# Swapping side chains on a nanobody against a LytTR-type domain

The target is an HTH LytTR-type domain-containing protein from Bacteroidia: MSTYNIYVPTEKGKMKIDCSQILYIESSLQFTRITFVNNENLELLLTMSETEHLLFNQGFFRFNNKYLVNLKYVEVVFPSDASKVVLENGKEIFVNHNKKEELFESLRQVYDLQELA

The binder starts as this nanobody: QVQLVESGGGSVQAGGSLRLSCAASGNTSSLKTLGWFRQAPGKEREGVAALLTRLDRTYYADSVKGRFTVSLDNAKNTVYLQMNSLKPEDTALYYCAAVNAYYMKGGLLEEVYDYWGQGTQVTVSA

This is the structural model for those sequences.
């Protein structure tokens, strides 16, 4: 997987972010927040939709209204009716049932792009 | 509710080949991650290979990459481990394992598996 950097506005100014270090993005009415693989976080002055656009084709998947997730860090997929994934840091995220097949296709694409060290 | 039975073990000289089989029975359609493990005398059991039944993904321990191949025959509910270029260090009791979730990165860790076979012995002489 290639390194990809984005520039994002924050309260502390524009910051350069290495997308490979992003674990997931969480959205609420009050914020859009990156959580990094080292468990630090950063609030963005962007909407989730704007953030999703910047990360287009970089292995991120929109699980639901709250979560945009870097599929590189999905460790477990439970394929029951209320499907969920578990991320590298243990976080559980539920996938909308109508997106389950799209999730599997996206996972396959990410593994095709990601060469294991 | 799932039973796994390994076969195909035996003795072989270094450089030789063996194919292990793991026949699954019971509620086999629920199995999502399938793995092969081995335990040498006096050692902890270690992951050798794993296969996701979807996503066409396989994983191998570094010590066996390029020599071992895991595969699945869905019609026979049988998982195979083709072992080529065998070394004395490959001598071990080999176990088949399975679980009902897709483990993207943890498929070589024994603690993720719920179902286990009894094992089949592989002995590689120098």
């Amino acid at each position: 997987m290639s390194t990809y950097n984005i520039y994002v506005p924050t309260e502390k100014g524009k910051m350069k972010i290495d997308c490979s270090q992003i674990l997931y993005i969480e959205s609420s009415l009050q914020f859009t927040r990156i959580t990094f693989v080292n468990n630090e976080n950063l609030e963005l002055l962007l909407t989730m939709s704007e953030t999703e656009h910047l990360l287009f084709n970089q292995g991120f998947f929109r699980f639901n209204n709250k979560y945009l997730v870097n599929l590189k860090y999905v460790e477990v997929v439970f394929p029951s009716d209320a499907s969920k994934v578990v991320l590298e840091n243990g976080k559980e995220i539920f996938v909308n049932h109508n997106k389950k097949e799209e999730l599997f296709e996206s996972l396959r694409q990410v593994y095709d792009l990601q060469e294991l060290a | 509710q799932v039973q796994l039975v390994e076969s195909g073990g035996g003795s072989v000289q270094a450089g030789g080949s063996l194919r292990l089989s793991c026949a699954a029975s019971g509620n086999t359609s629920s199995l999502k991650t399938l793995g092969w493990f081995r335990q040498a005398p006096g050692k902890e059991r270690e992951g050798v290979a794993a296969l996701l039944t979807r996503l066409d993904r396989t994983y191998y321990a570094d010590s066996v990459k390029g020599r071992f191949t895991v595969s699945l025959d869905n019609a026979k509910n049988t998982v195979y481990l083709q072992m080529n270029s065998l070394k004395p260090e490959d001598t071990a009791l080999y176990y088949c394992a399975a679980v009902n979730a897709y483990y993207m990165k943890g498929g070589l860790l024994e603690e993720v598996y719920d179902y286990w076979g009894q094992g089949t012995q592989v002995t590689v002489s120098a």

The site combines a target strand, Glu75 to Phe78, its flanking loops, and a helical surface bearing Phe104, Leu107, Arg108 and Tyr111. The nanobody's CDR3 loop pairs with the strand through backbone hydrogen bonds, CDR2 rests on the helical surface, and CDR1 touches target Pro79.

Numbering runs sequentially along each chain, without an antibody scheme. Every structure and outcome here is computed rather than measured. All swaps are in the binder, and each mutant is built from and compared with the working design, the best so far.

## L55Y

Problem: Does L55Y weaken the interaction with the target?

Solution: Yes, the predicted interaction is far weaker. Leu55 in CDR2 lies against target Phe104 and Arg108, and with tyrosine there is no reliable binding pose. A rigid ring tipped with a polar hydroxyl may suit this spot poorly. Leu55 stays.

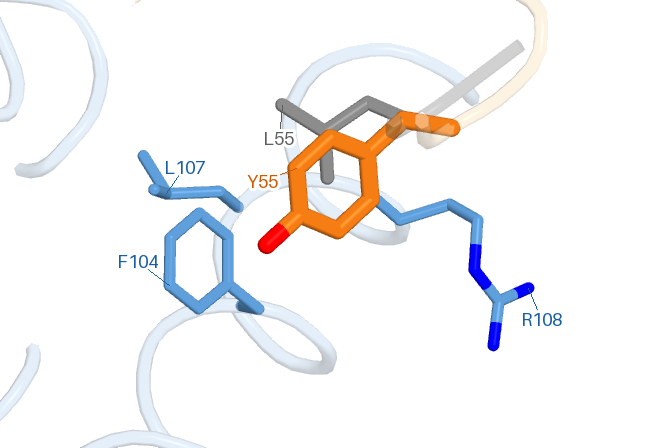
L55Y laid onto the earlier design's pose, with the old side chain gray, the new one orange, and target Phe104, Leu107 and Arg108 blue. The close-ups each come from a single predicted structure, whose polar contacts are dashed; the description keeps to bonds found in a majority of the models.

## Y102F

Problem: What happens to binding in the Y102F mutant?

Solution: It is predicted to go down. Tyr102 in CDR3 makes a backbone hydrogen bond with target Val77 and nestles against Val77, Pro79 and Phe104. Phenylalanine lacks only the hydroxyl, yet the mutant cannot be placed with confidence. The contacts don't explain why, and the swap is dropped.

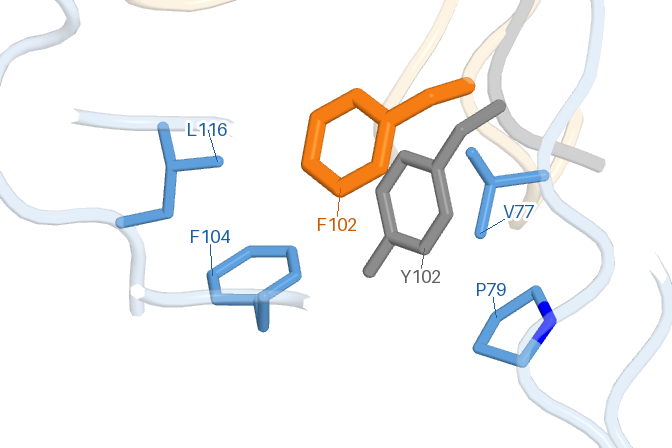
Y102F beside target Val77, Pro79 and Phe104.

## R57W

Problem: Is R57W an improvement or a regression over the working design?

Solution: Neither; predicted binding is on par. Arg57 in CDR2 leans on target Tyr111. Tryptophan keeps that contact and also reaches target Glu115, but the broader touch brings no clear benefit, so the swap is not adopted.

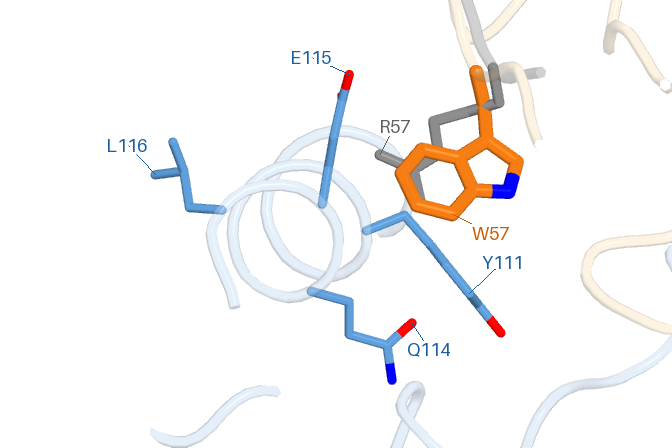
R57W with target Tyr111, Gln114 and Glu115.

## R57E and Y102I

Problem: R57E plus Y102I: good idea or bad idea for binding?

Solution: Bad idea by the prediction; binding drops sharply. Glutamate reverses the charge beside target Tyr111, while isoleucine removes the ring that lies by target Pro79 and Phe104. No dependable pose emerges. Either swap could be responsible, and both are discarded.

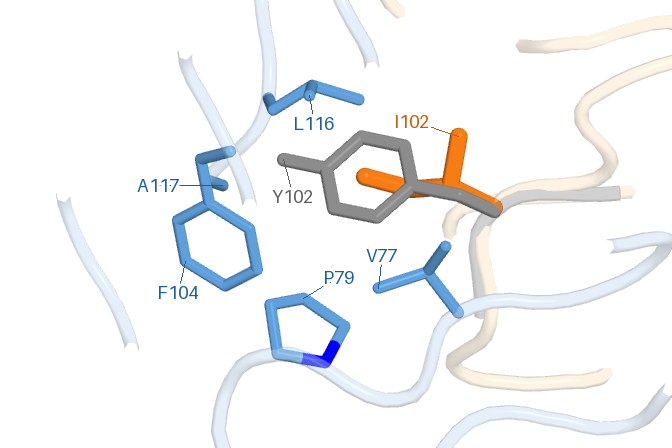
Y102I near target Val77, Pro79 and Phe104.

## R54G and R57I

Problem: Do R54G and R57I together weaken the interaction?

Solution: No, the modelled interaction tightens. Arg54 in CDR2 gives up a salt bridge with target Glu101 and contact with Phe104, but the backbones of binder Gly54 and Leu55 now both hydrogen-bond to target Arg108. Ile57 only grazes target Tyr111, where arginine rested.

Glycine's flexibility may let the loop settle against Arg108, though the two swaps cannot be credited separately. Both enter the working design.

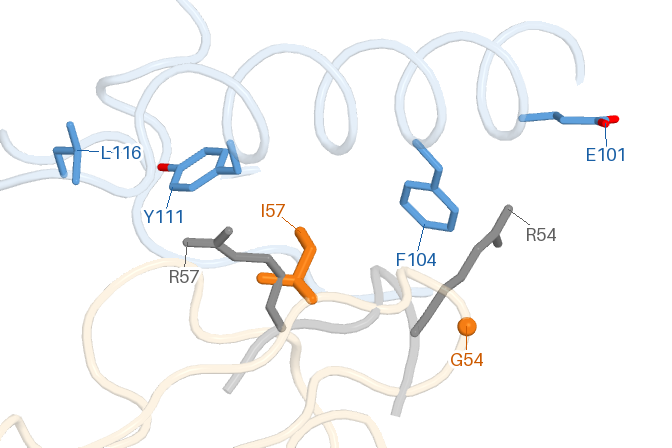
R54G and R57I with target Glu101, Phe104 and Tyr111.

## Y102F and Y103W

Problem: What happens to binding with Y102F and Y103W?

Solution: It is expected to stay put. In CDR3, Phe102 keeps the backbone bond to target Val77 and touches Pro79 as well as Phe104. Trp103 retains tyrosine's contact with target Val76 and adds Glu75. Since Y102F alone hurt earlier, tryptophan or the revised CDR2 may be compensating. Neither swap is kept.

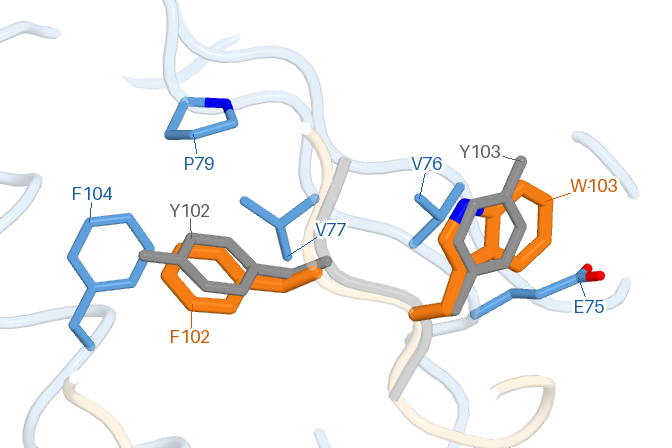
Y102F and Y103W along target Glu75, Val76, Val77, Pro79 and Phe104.

## K32F

Problem: In terms of binding, is K32F an improvement or a regression?

Solution: A predicted improvement. Position 32 in CDR1 sits against target Pro79 both before and after. Aromatic faces stack well on proline rings, so phenylalanine probably makes a better partner than a flexible, charged lysine. Phe32 joins the working design.

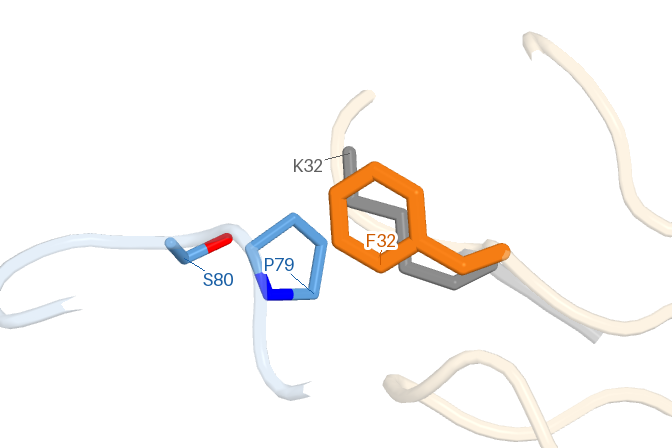
K32F next to target Pro79 and Ser80.

## L55F and T58V

Problem: L55F with T58V: good idea or bad idea?

Solution: Neither, really. Computed binding holds steady. Phe55 keeps leucine's contacts with target Phe104 and Arg108 and adds Leu107, but loses the backbone bond to Arg108. Binder Tyr102 gains contact with target Phe104, while CDR2 position 58 only brushes target Glu115 either way. Gains and losses may cancel, and the working design is unchanged.

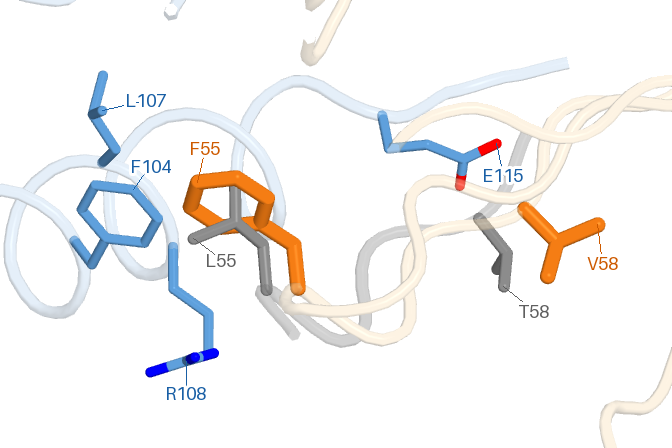
L55F and T58V with target Phe104, Leu107, Arg108 and Glu115.

## I57T and K105I

Problem: Does combining I57T with K105I weaken the interaction?

Solution: Yes, the predicted loss is large. Lys105 in CDR3 hydrogen-bonds to the backbone of target Lys72, forms a salt bridge with Glu88 and, like binder Ile57, lies against Tyr111. An isoleucine side chain can make neither polar link, and threonine at 57 offers less nonpolar surface. Either loss might explain why the mutant has no trustworthy pose. Both swaps are rejected.

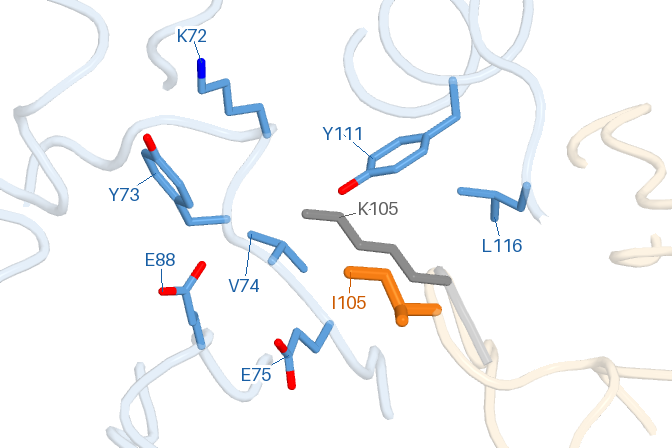
K105I among target Lys72, Val74, Glu88 and Tyr111.

## F32Y and L55V

Problem: What happens to binding when F32Y and L55V come together?

Solution: It is predicted to fall steeply. Tyr32 still meets target Pro79, but Val55 loses target Phe104 and the backbone bond to Arg108, which it now scarcely reaches. Binder Tyr102 picks up contact with target Phe104 without rescuing the mutant. Valine's shorter reach is the likelier culprit, though it is not tested alone. Phe32 and Leu55 remain.

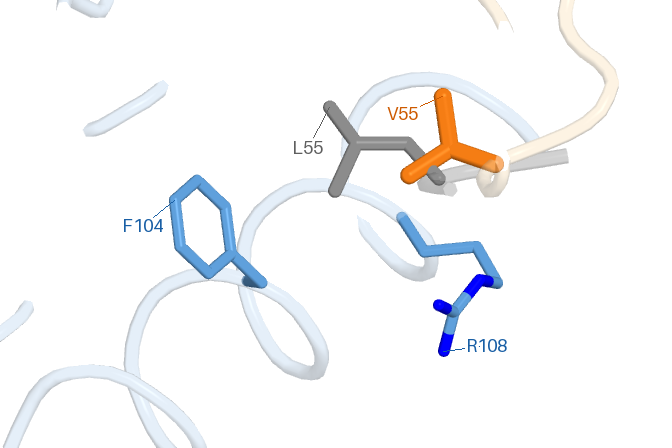
L55V facing target Phe104 and Arg108.

## I57Y

Problem: Is I57Y an improvement or a regression over the working design?

Solution: A regression in predicted binding. Tyrosine preserves isoleucine's contact with target Tyr111 and extends to Glu115, as tryptophan did. These contacts don't account for the decline, a reminder that touching more residues need not help. Ile57 stays.

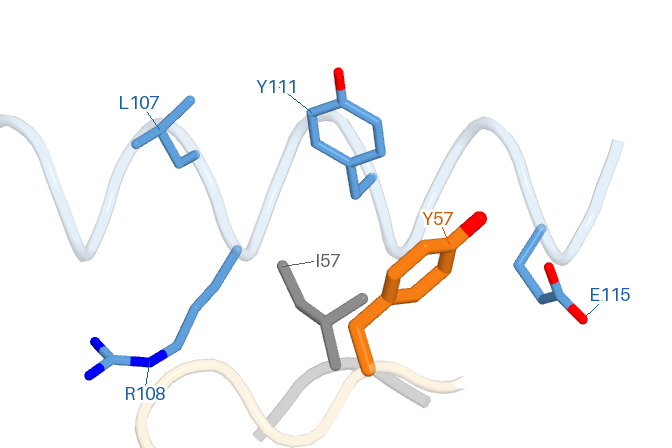
I57Y near target Leu107, Arg108, Tyr111 and Glu115.

## S30F and A101S

Problem: S30F plus A101S: good idea or bad idea for binding?

Solution: Bad idea, as modelled; binding drops. Position 30 in CDR1 hardly meets target Ser80 with either side chain. In CDR3, Ser101 sits on target Phe78 just as alanine does. The contacts show no clear cause, although a hydroxyl against that nonpolar ring could be costly. Neither swap goes forward.

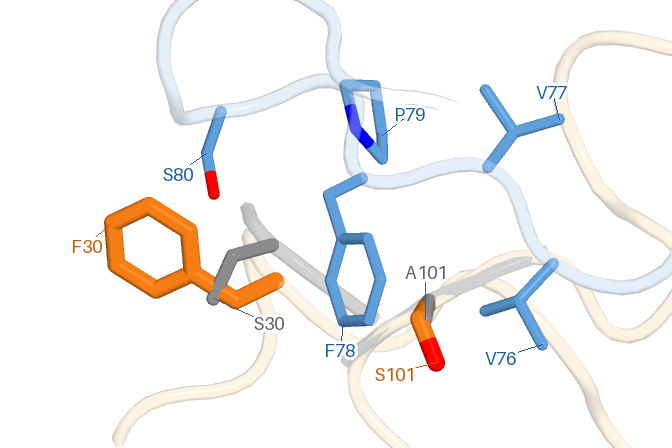
A101S and S30F with target Phe78, Pro79 and Ser80.

## D56G and Y102W

Problem: Do D56G and Y102W weaken the interaction?

Solution: No, it is predicted to tighten. In the working design, Tyr102 contacts target Val77 and Pro79. Tryptophan holds both, keeps the backbone bond to Val77 and also reaches target Phe104, so its larger ring may bridge strand and helix better.

Position 56 in CDR2 has no lasting target contact before or after, but glycine could help by relaxing the loop. The credit is unresolved, and both swaps are carried forward.

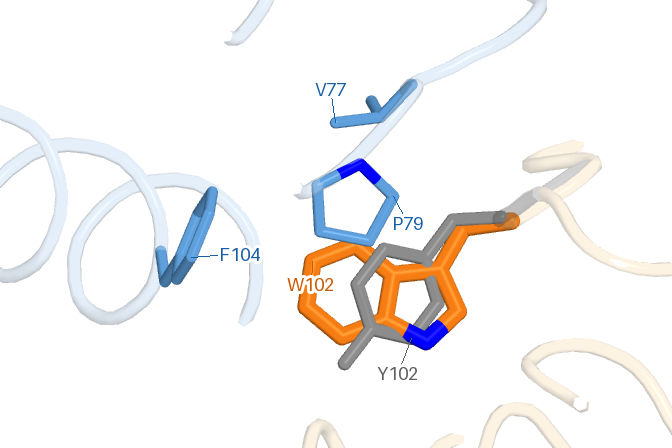
Y102W against target Val77, Pro79 and Phe104.

## M104L and G106K

Problem: What happens to binding with M104L and G106K?

Solution: It likely stays put, going by the prediction. Met104 in CDR3 touches target Val74, Glu75, Val77, Leu107 and Tyr111. Leucine keeps the backbone bond to Glu75, but its packing shrinks to Val74 and Tyr111. Meanwhile, binder Lys106 forms a salt bridge with target Glu75, where glycine had no stable contact. The new charge pair may offset the lost packing. The working design stands.

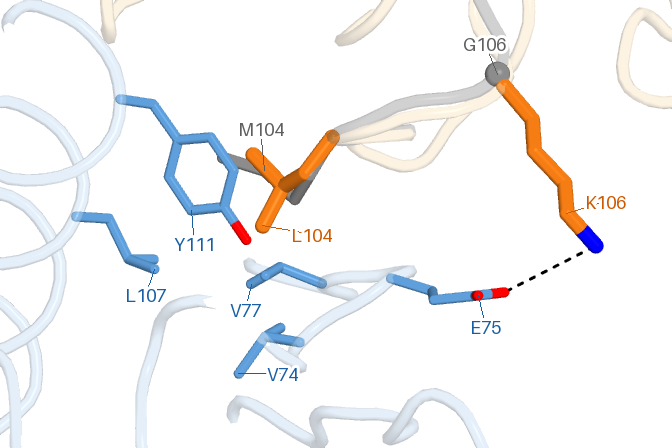
M104L and G106K with target Val74, Glu75, Val77, Leu107 and Tyr111.

## K105H

Problem: For binding, is K105H an improvement or a regression?

Solution: Neither; it is computed to perform on par. Histidine loses the salt bridge to target Glu88 but keeps the bond to the Lys72 backbone and the contact with Tyr111. It adds hydrogen bonds to target Tyr111 and the Val74 backbone and touches Glu75, while binder Leu55 gains packing against target Arg108. One polar network seems able to replace another. Lys105 is retained.

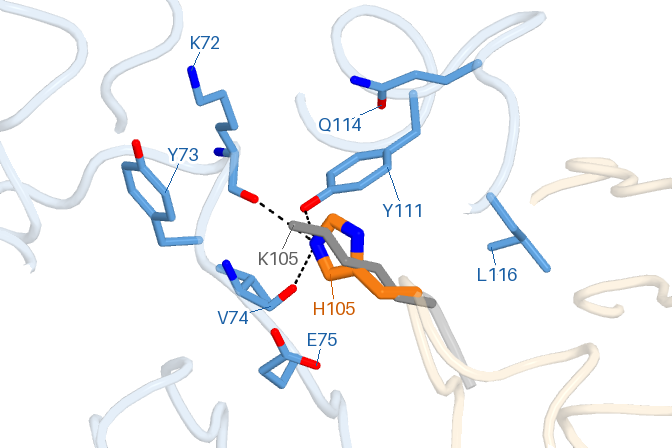
K105H among target Lys72, Val74, Glu75 and Tyr111.

## A101V and M104L

Problem: A101V with M104L: good idea or bad idea?

Solution: Bad idea for predicted affinity, which falls. Val101 touches target Val76 in addition to Phe78. Leu104 keeps the backbone bond and most of methionine's contacts, losing only the packing against target Glu75. Branched side chains may fit less comfortably along this strand, but the contacts don't settle which swap hurts. Both are left behind.

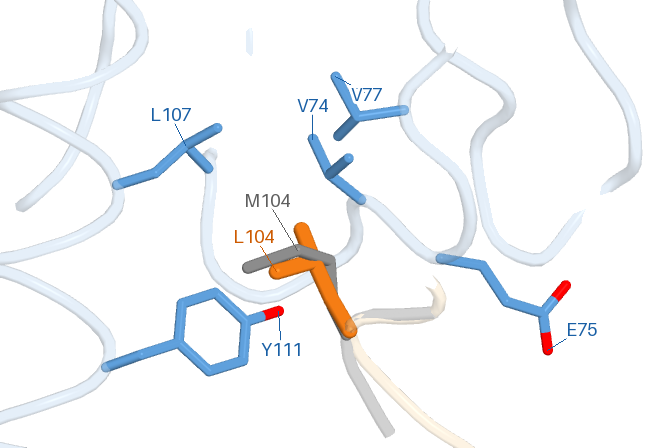
M104L beside target Val74, Glu75, Val77, Leu107 and Tyr111.

## L55N and N100Q

Problem: Does pairing L55N with N100Q weaken the interaction?

Solution: Yes, the modelled interaction weakens greatly. Asn55 loses target Phe104 and the backbone bond to Arg108, which it only skims. Binder Gly54 also loses its bond to Arg108, and binder Lys105 leaves target Tyr111. Position 100 in CDR3 remains at the fringe of target Phe78. Asparagine is close to leucine in size, so its polarity is the main suspect. Neither swap is kept.

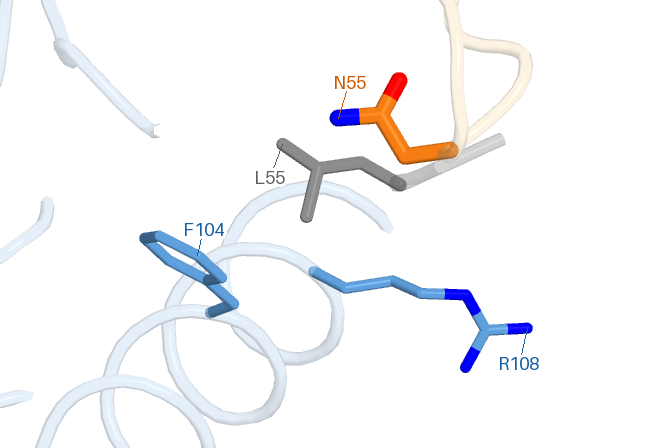
L55N opposite target Phe104 and Arg108.

## L55H and A101L

Problem: What happens to binding with L55H and A101L?

Solution: It is expected to go down a long way. Histidine brings a polar ring to where leucine meets target Phe104, and Leu101 adds bulk where alanine fits against target Phe78. With no credible pose to inspect, polarity and crowding both remain guesses. The mutant is set aside.

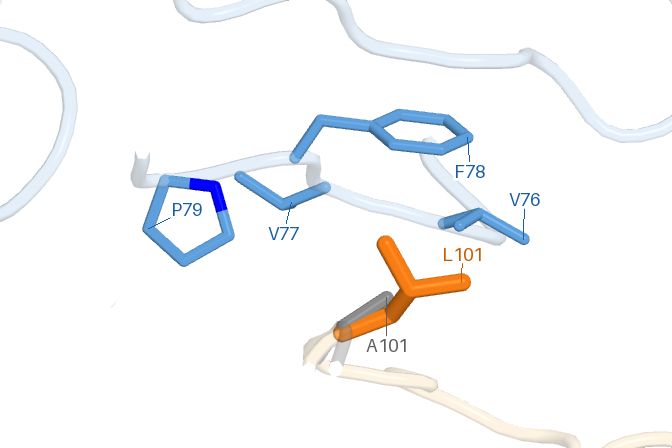
A101L near target Val76, Val77, Phe78 and Pro79.

## The final design

The best design carries K32F, R54G, D56G, R57I and Y102W: QVQLVESGGGSVQAGGSLRLSCAASGNTSSLFTLGWFRQAPGKEREGVAALLTGLGITYYADSVKGRFTVSLDNAKNTVYLQMNSLKPEDTALYYCAAVNAWYMKGGLLEEVYDYWGQGTQVTVSA

It is predicted to bind far better than the starting nanobody, and its interface is modelled with confidence.

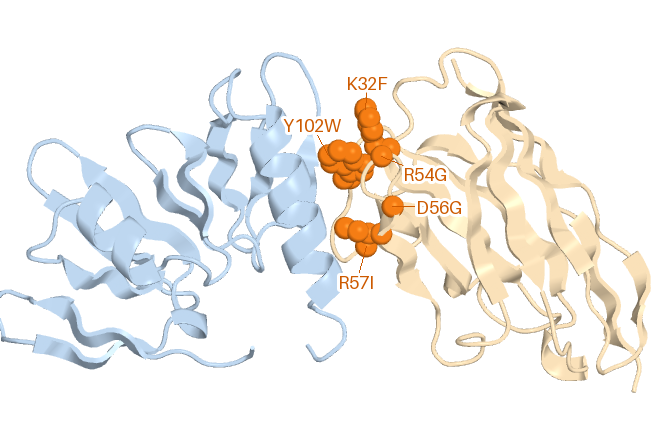
The whole final complex, with the target pale blue, the binder pale orange and side chains that differ from the start as orange spheres.

## What this target wants from a binder

The predictions favor a CDR3 whose backbone pairs with target Val77 and Glu75 through binder positions 102 and 104. They favor a large aromatic at 102, with tryptophan spanning target Pro79 and Phe104, and a flexible methionine at 104 reaching from strand to helix. Small Ala101 suits target Phe78, an aromatic at 103 covers target Val76, and lysine or histidine at 105 supplies hydrogen bonds around target Lys72.

In CDR1, they favor phenylalanine at 32 against target Pro79. In CDR2, they favor glycines at 54 and 56 and isoleucine at 57, though each arrived with another swap, along with backbone bonds to target Arg108. Position 55 appears to need a nonpolar side chain long enough to reach target Phe104, such as leucine or phenylalanine.

The predictions argue against tyrosine at 55 or 57 and against Y102F on its own. With less certainty, because the evidence comes from paired swaps, they also discourage short or polar residues at 55, anything larger or more polar than alanine at 101, losing the ring at 102, and a purely nonpolar side chain at 105.